User: How can a nanobody grip a surface where lysines and small polar side chains sit among aromatic rings?

Reply: It has to bury some surface while replacing the hydrogen bonds that water would supply. The target here is a metallopeptidase from an unclassified Caudoviricetes virus. All structures and binding outcomes discussed are computed, and none is measured.

User: These are the sequences, numbered sequentially rather than by an antibody scheme.

Target: MLELKTTIQVKIHNNTYNVHLVDEHSKYLIMDDGETHCGITNFVTKNIYIRNDLNDDSLKYTLYHEITHAYIESYGLLQVDWDDEIVADFVANYMIDIFKTIDEITSKLRKVVVNYETNKKKNNKHNF

Starting nanobody: EVQLVESGGGLVQAGGSLRLSCVASGISASELDVAWYRQPPGNERDWVATILEGDLIYADSVKGRFTVSRDNAKNTLYLQMNSLEPEDTATYYCWDEWRMIWGQGTLVTVSS

Predicted complex (target, then binder):
């Protein structure tokens, strides 16, 4: 990962979320327990913070984790007493939408990375 | 107590410029992570720009036209808006990312 700092907007149900790639030491990655996390979803601010030094597998896992939090909250399912039937219904109702949202995020990130790498090559050639 | 107060809104012609202010009290502006949001009439609040841990990040719709800056001596954050278009008409808010505090908002109207 290029340790890129950027923000990508996505719509999750009726909420617009900002997904921020932030430095691994960002205060926005620290929960109330004092532990640093790979990602955090803030339901009040509609912000998702993901550390920008994750490999592709960890980034994908973290995106699924955080985007799923946002879906659960956006559909009013945080206070539901989760069991296997509710899990089955959640998957049946929302998993395709979650996948599409993550595909949108990763596609937008790929474009930002290509832009960053192109500009880096131009600057290096300029400074020779 | 930390407070944010926006000002500088008004009526401006398309193609014009306007600078909004967000005056902080109860904290130094140099310590703020602030976002600018806007709410067009009858619509939800849209993100405009953010200062996040020293980095300036802009929404695609305003990139190249809007600039965020800070004046620590006046404890003020600015949103410089250039090349304004009628779709920029909205109430503009500053928002403290860390403390989750909104300002009161300032109305910008861009006429054709």
């Amino acid at each position: 990962m290029l340790e890129l700092k950027t923000t990508i907007q996505v719509k999750i149900h009726n909420n617009t979320y900002n997904v921020h790639l932030v430095d691994e030491h960002s205060k926005y990655l620290i929960m109330d327990d004092g532990e640093t996390h790979c990602g955090i979803t803030n339901f009040v601010t509609k912000n998702i913070y993901i550390r920008n030094d994750l490999n592709d597998d960890s980034l994908k896992y973290t995106l699924y984790h955080e985007i799923t939090h946002a879906y659960i909250e956006s559909y009013g399912l945080l206070q539901v007493d989760w069991d296997d039937e509710i899990v089955a219904d959640f998957v049946a109702n929302y998993m395709i939408d979650i996948f599409k949202t993550i595909d949108e995020i990763t596609s937008k990130l790929r474009k930002v990375v290509v832009n960053y790498e192109t500009n880096k090559k131009k600057n290096n050639k300029h400074n020779f | 107590e930390v407070q944010l107060v926006e000002s500088g809104g008004g009526l401006v012609q398309a193609g014009g410029s306007l600078r909004l202010s967000c005056v902080a009290s109860g904290i130094s502006a140099s310590e703020l992570d602030v976002a600018w949001y806007r709410q067009p009439p009858g619509n939800e609040r849209d993100w405009v720009a953010t200062i996040l841990e020293g980095d300036l990040i802009y929404a695609d719709s305003v990139k190249g036209r809007f600039t965020v800056s800070r004046d620590n001596a006046k404890n003020t954050l600015y949103l410089q808006m250039n090349s304004l278009e009628p779709e920029d008409t909205a109430t503009y808010y500053c928002w403290d990312e860390w403390r989750m505090i909104w300002g009161q908002g300032t109305l910008v109207t861009v006429s054709s």

What does E to R at position 97, in the binder's CDR3, do?

Reply: E97 lies against target Y28 and hydrogen-bonds to target N47. The design underperforms the parent sequence in silico, with no reliable pose. Arginine's length or positive charge may suit this spot poorly.

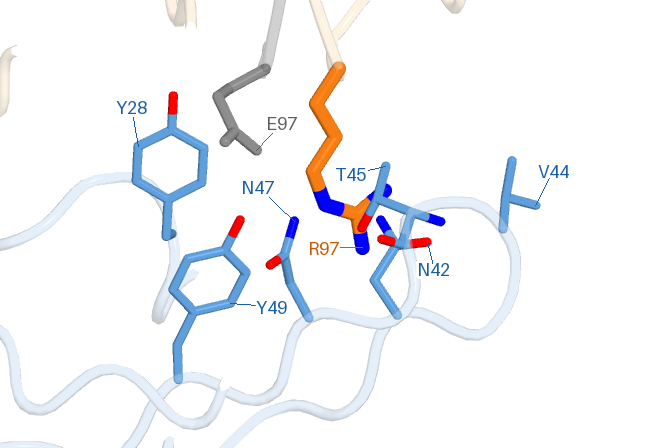
E to R at position 97 near target Y28 and N47, overlaid on the parent pose, with the old side chain gray, the new one orange and target residues blue. Dashes in these pictures mark polar contacts in a single prediction; the discussion ignores those that don't recur across predictions.

User: And E to Q at position 53, in CDR2?

Reply: E53 hydrogen-bonds to the target's S26 and K27 backbone, and touches its Y28. This underperforms, leaving the docking uncertain. Glutamine has nearly the same shape, so the carboxylate itself probably matters.

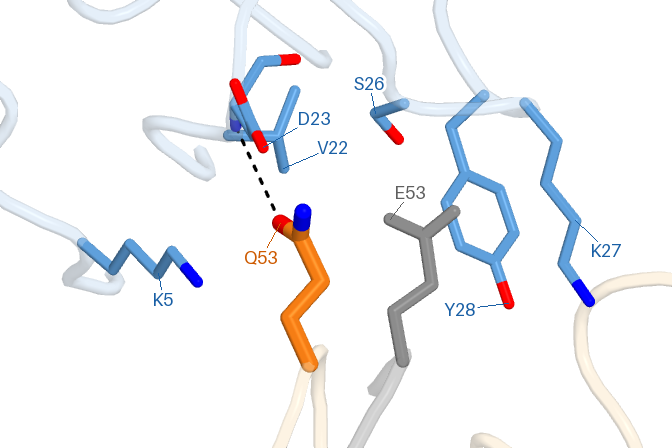
E to Q at position 53, beside target S26, K27 and Y28.

User: What about D to G at position 55 with E to D at 97?

Reply: D55 forms a salt bridge with target K5, and E97 reaches target N47. The pair underperforms and yields no dependable complex. Either the missing charge or the shorter reach could be responsible.

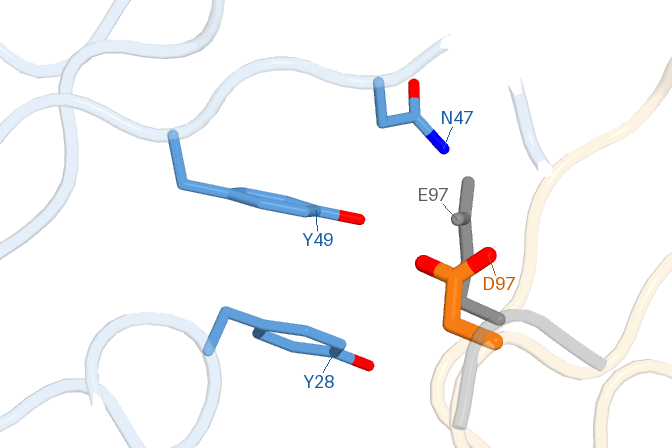
E to D at position 97 near target Y28 and N47, overlaid on the parent pose.

User: Suppose D goes to E at position 33, E to M at 53 and I to L at 57?

Reply: D33, in CDR1, pairs with target K27 and hydrogen-bonds to target Y28. E53 binds alongside, and I57 touches target T7. The design underperforms, without a settled pose. Losing E53's carboxylate is one plausible cause.

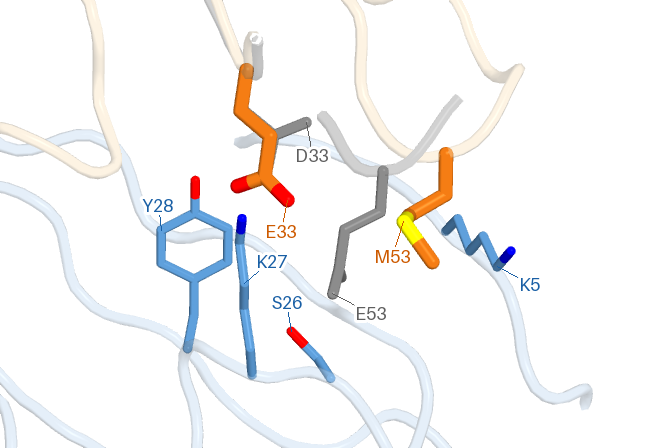
The changes at positions 33 and 53 near target K27 and Y28, overlaid on the parent pose.

User: How about E to L at position 53, I to Q at 57 and W to F at 98?

Reply: E53 and I57 meet target S26 and T7 respectively, while W98 rests on target K27 and Y28. These changes underperform, and placement is unreliable. Leucine cannot make E53's hydrogen bonds, which may explain it.

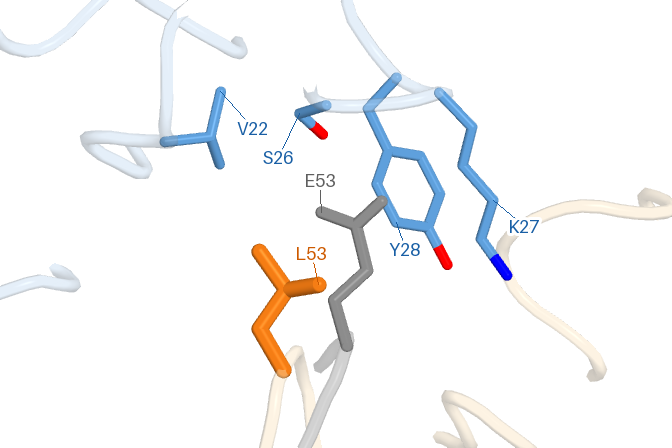
E to L at position 53, near target S26 and K27.

User: And I to R at position 57 with W to F at 98?

Reply: I57 touches only target T7, and W98 covers target K27 and Y28. This design outperforms by a large margin in silico and becomes the parent sequence. R57 stretches along target K5, T6 and T7, hydrogen-bonding to T7 and the backbones of T6 and L21. F98 keeps the tryptophan's partners. The new bonds suggest arginine drives the gain, though neither change is tested alone.

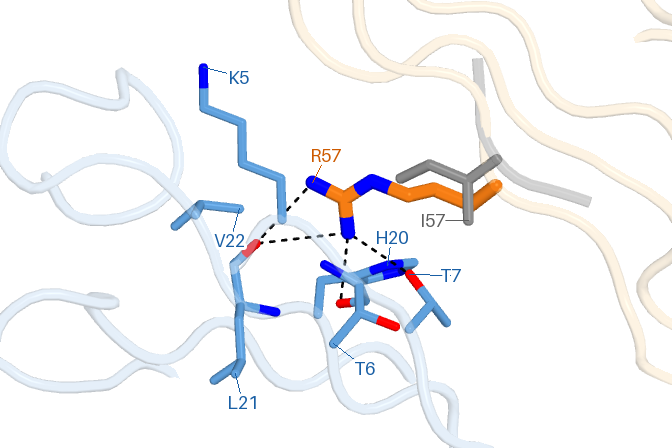
I to R at position 57, among target K5, T6, T7 and L21.

User: What follows from E to L at position 53, F to Y at 98 and M to Y at 100?

Reply: E53 and F98 both contact target Y28, and M100 touches target T45. The design underperforms badly, with no credible pose. E53's lost bonds are a suspect, as is the bulk of the tyrosines.

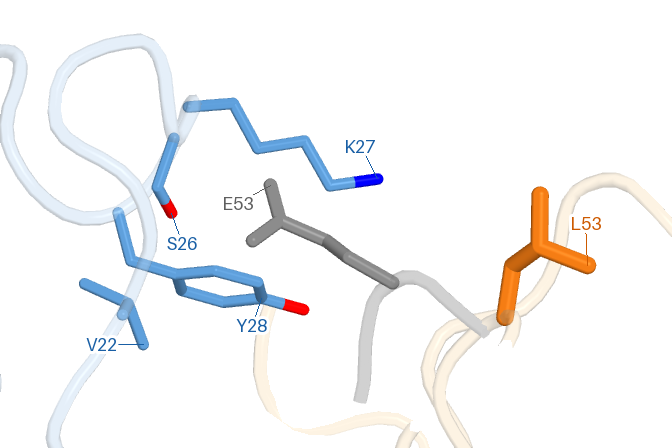
E to L at position 53 near target S26 and K27, overlaid on the parent pose.

User: And E to Y at position 53 with F to Y at 98?

Reply: Both original residues sit at the target's K27 and Y28. The pair heavily underperforms, and no clear binding mode emerges. A neutral ring probably cannot replace the carboxylate, though Y98 may contribute.

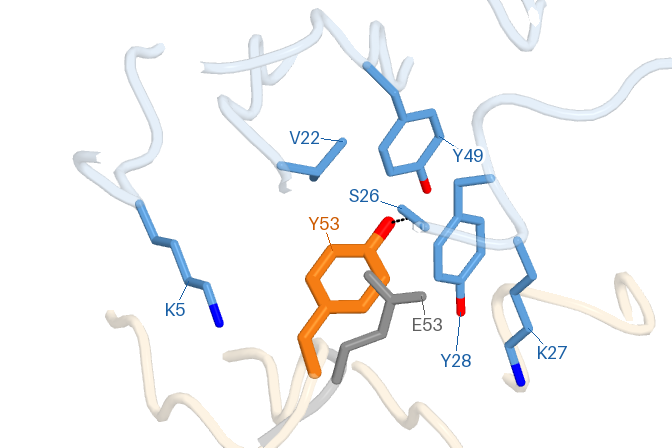
E to Y at position 53, beside target S26, K27 and Y28.

User: What about E to D at position 31, E to Y at 53 and D to Q at 55?

Reply: E31 only grazes target K27, E53 bonds to target S26, and D55 pairs with target K5. This greatly underperforms, leaving the pose unresolved. Removing two acids near target lysines plausibly weakens the predicted attraction.

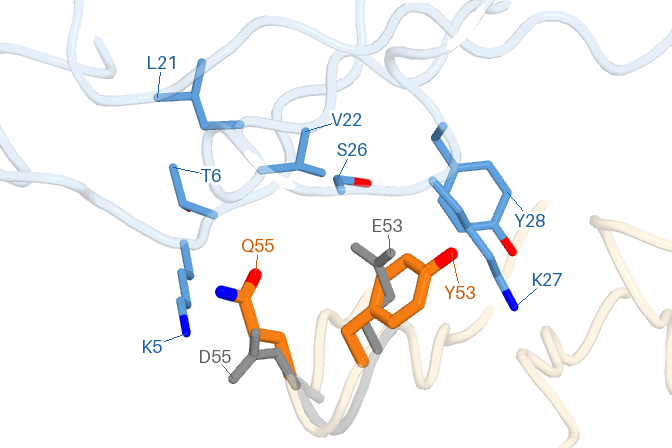
The changes at positions 53 and 55 near target K5 and S26, overlaid on the parent pose.

User: What does W to F at position 95 do?

Reply: W95, in CDR3, leans on target T45. The change outperforms in silico and is carried forward. F95 touches the same threonine, so the contacts don't explain the gain. The smaller ring may simply fit more easily.

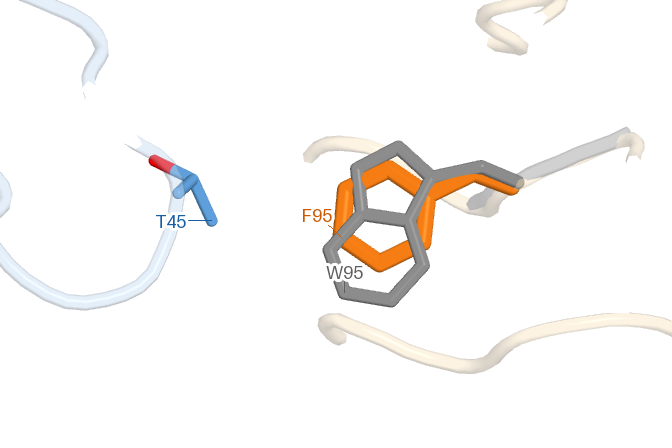
W to F at position 95, against target T45.

User: Now L to Q at position 52, R to V at 57 and E to Y at 97?

Reply: L52 nestles among target H20, Y28 and Y49. R57 bonds to the target backbone, and E97 now bonds to target N47 and Y49. The design underperforms severely and lacks a trustworthy pose. Valine cannot make arginine's bonds, and glutamine may suit the aromatic patch poorly.

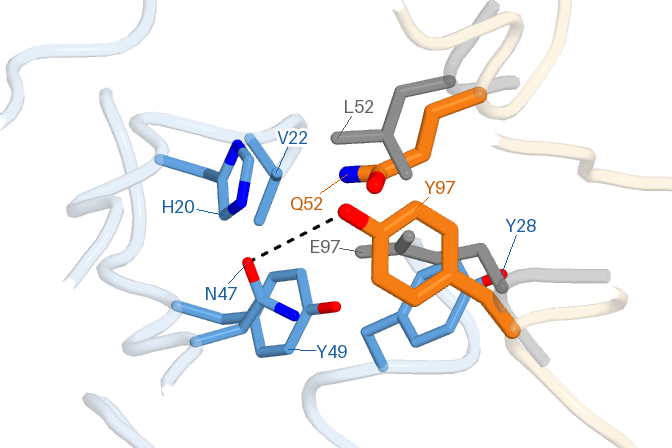
The changes at positions 52 and 97, near target H20, Y28 and Y49.

User: And D to Y at position 33, L to S at 52 and E to Y at 53?

Reply: All three original residues touch target Y28, and D33 also pairs with target K27. The result underperforms by a wide margin, with docking uncertain. Losing two acids and a nonpolar contact together may be too much.

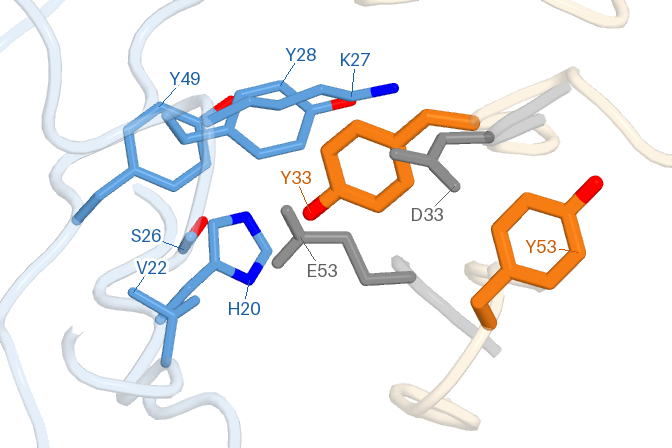
The changes at positions 33 and 53 near target K27 and Y28, overlaid on the parent pose.

User: What if D becomes S at position 33 and L becomes F at 52?

Reply: D33 supplies the salt bridge to target K27, and L52 fills the aromatic patch. The design underperforms. S33 keeps a hydrogen bond to target K27, and F52 additionally reaches target V22. New contacts form in the framework, but E53 loses the target's K27 backbone and Y28, and R57 stops packing against target T7. The larger ring may shift CDR2, or the missing salt bridge may be the cost.

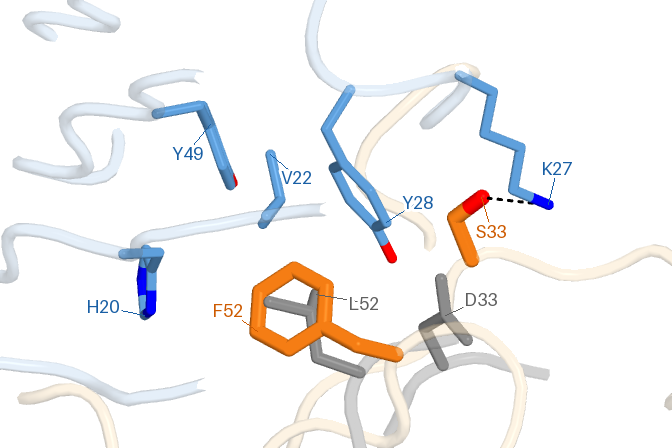
The changes at positions 33 and 52, among target H20, V22, K27 and Y28.

User: How about L to P at position 52, D to T at 55 and F to Y at 98?

Reply: L52 meets the target's rings, D55 touches its K5, and F98 lies on its K27 and Y28, with a backbone hydrogen bond to Y28. This underperforms sharply, with no convincing pose. Proline may distort CDR2, though the changes cannot be separated.

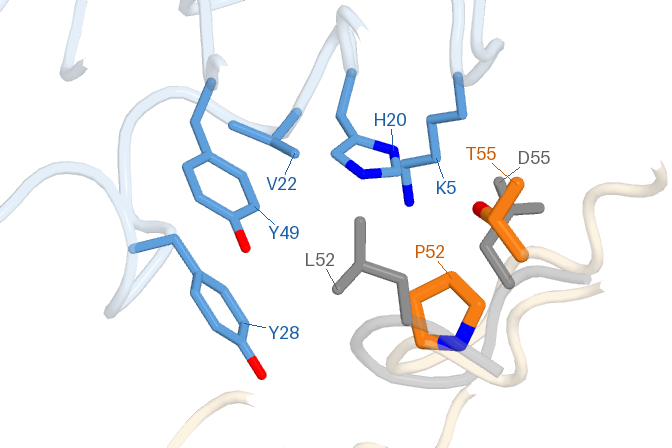
The changes at positions 52 and 55 near target K5 and Y28, overlaid on the parent pose.

User: And F to W at position 95, E to F at 97 and M to E at 100?

Reply: F95 touches target T45, M100 touches target V44 and T45, and E97 bonds to target N47 and Y49. The combination underperforms. W95 keeps its contact, F97 lies against target H20, Y28 and Y49, and E100 hydrogen-bonds to target N42. L52 loses target Y49, and F98 loses its backbone bond. Restoring tryptophan probably costs something, as may removing E97's hydrogen bonds.

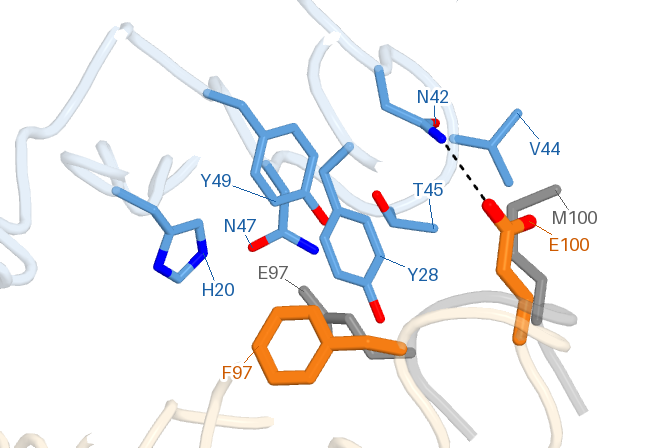
The changes at positions 97 and 100, near target Y28, N42 and Y49.

User: What about E to T at position 97 alone?

Reply: E97 reaches target N47 and Y49 past target Y28. Threonine underperforms by a long way, without a reliable pose. It is probably too short to span that gap.

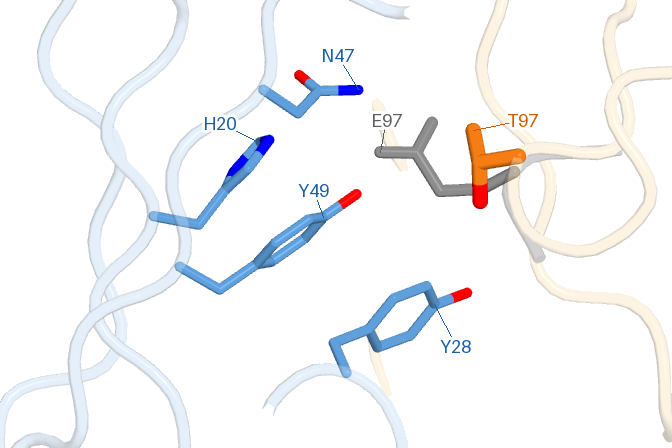
E to T at position 97 near target N47 and Y49, overlaid on the parent pose.

User: And G to D at position 54 with M to E at 100?

Reply: G54 makes no lasting target contact, while M100 touches target V44 and T45. The design roughly matches the parent sequence in silico and is not kept. D54 stays uninvolved. E100 retains target T45 and trades V44 for a hydrogen bond to N42, apparently an even exchange.

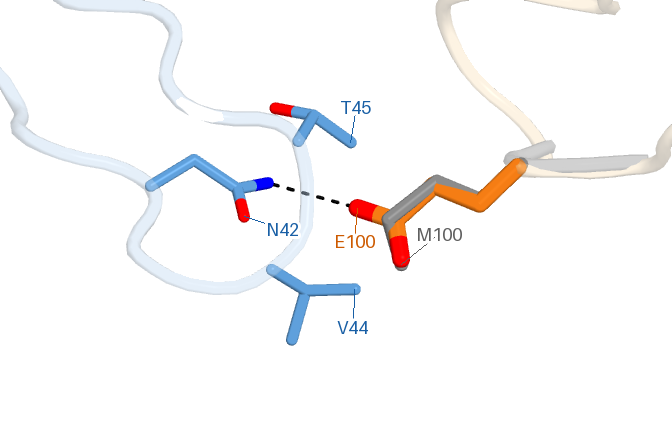
M to E at position 100, near target N42, V44 and T45.

User: What about L to I at position 32, E to Q at 97 and M to E at 100?

Reply: L32 has no persistent target contact, E97 bonds to target N47 and Y49, and M100 touches target V44 and T45. This design outperforms in silico and is kept. Q97 hydrogen-bonds to target H20 and Y49 while still touching Y28. E100 bonds to target N42, I32 stays out of contact, and L52 loses target Y49. Glutamine keeps glutamate's reach and can also donate hydrogen bonds, making it a plausible source of the gain, though it is not isolated.

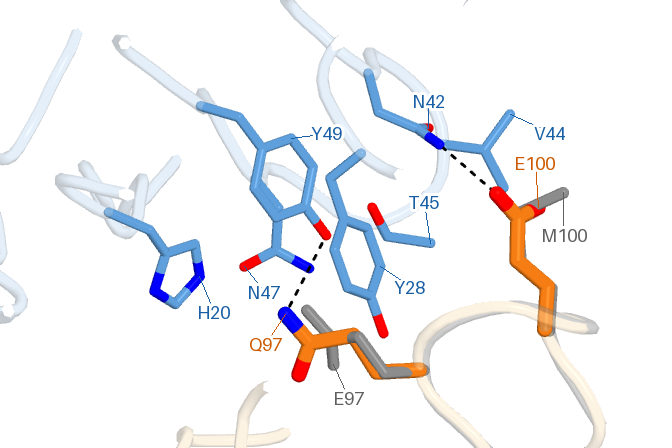
The changes at positions 97 and 100, near target H20, N42 and Y49.

User: Which design is best overall?

Reply: That last one, which far outperforms the start in silico and has a confidently predicted interface. It carries I32, R57, F95, Q97, F98 and E100.

Final sequence: EVQLVESGGGLVQAGGSLRLSCVASGISASEIDVAWYRQPPGNERDWVATILEGDLRYADSVKGRFTVSRDNAKNTLYLQMNSLEPEDTATYYCFDQFREIWGQGTLVTVSS

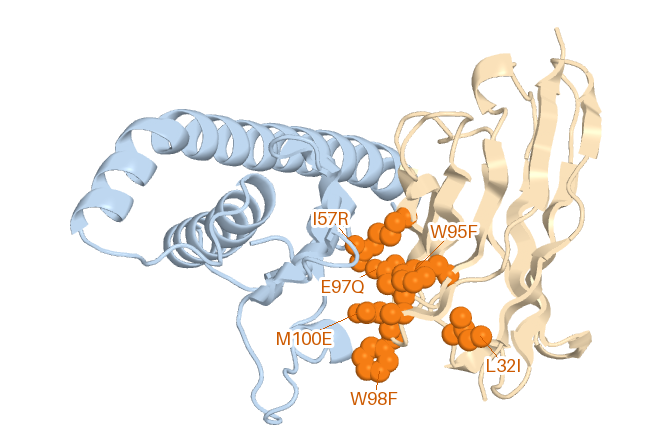
The final complex, with the target pale blue, the binder pale orange and the changed side chains as orange spheres.

User: So what does this target want from a binder?

Reply: The predictions favor surrounding target K27 and Y28 with binder D33, E53, L52 and F98, combining acids with moderately sized nonpolar groups. Binder D55 pairs with target K5, and R57 reaches the neighboring backbone. Framework W47, never varied, covers target T7, Q9 and N18. Position 95 prefers phenylalanine to tryptophan, position 97 favors a polar side chain of glutamine's length, and position 100 accepts methionine or glutamate.

The predictions argue against replacing E53 or putting arginine or a short side chain at 97. Designs changing D33, L52 or D55, or placing tyrosine at 98, also underperform, though always alongside other changes.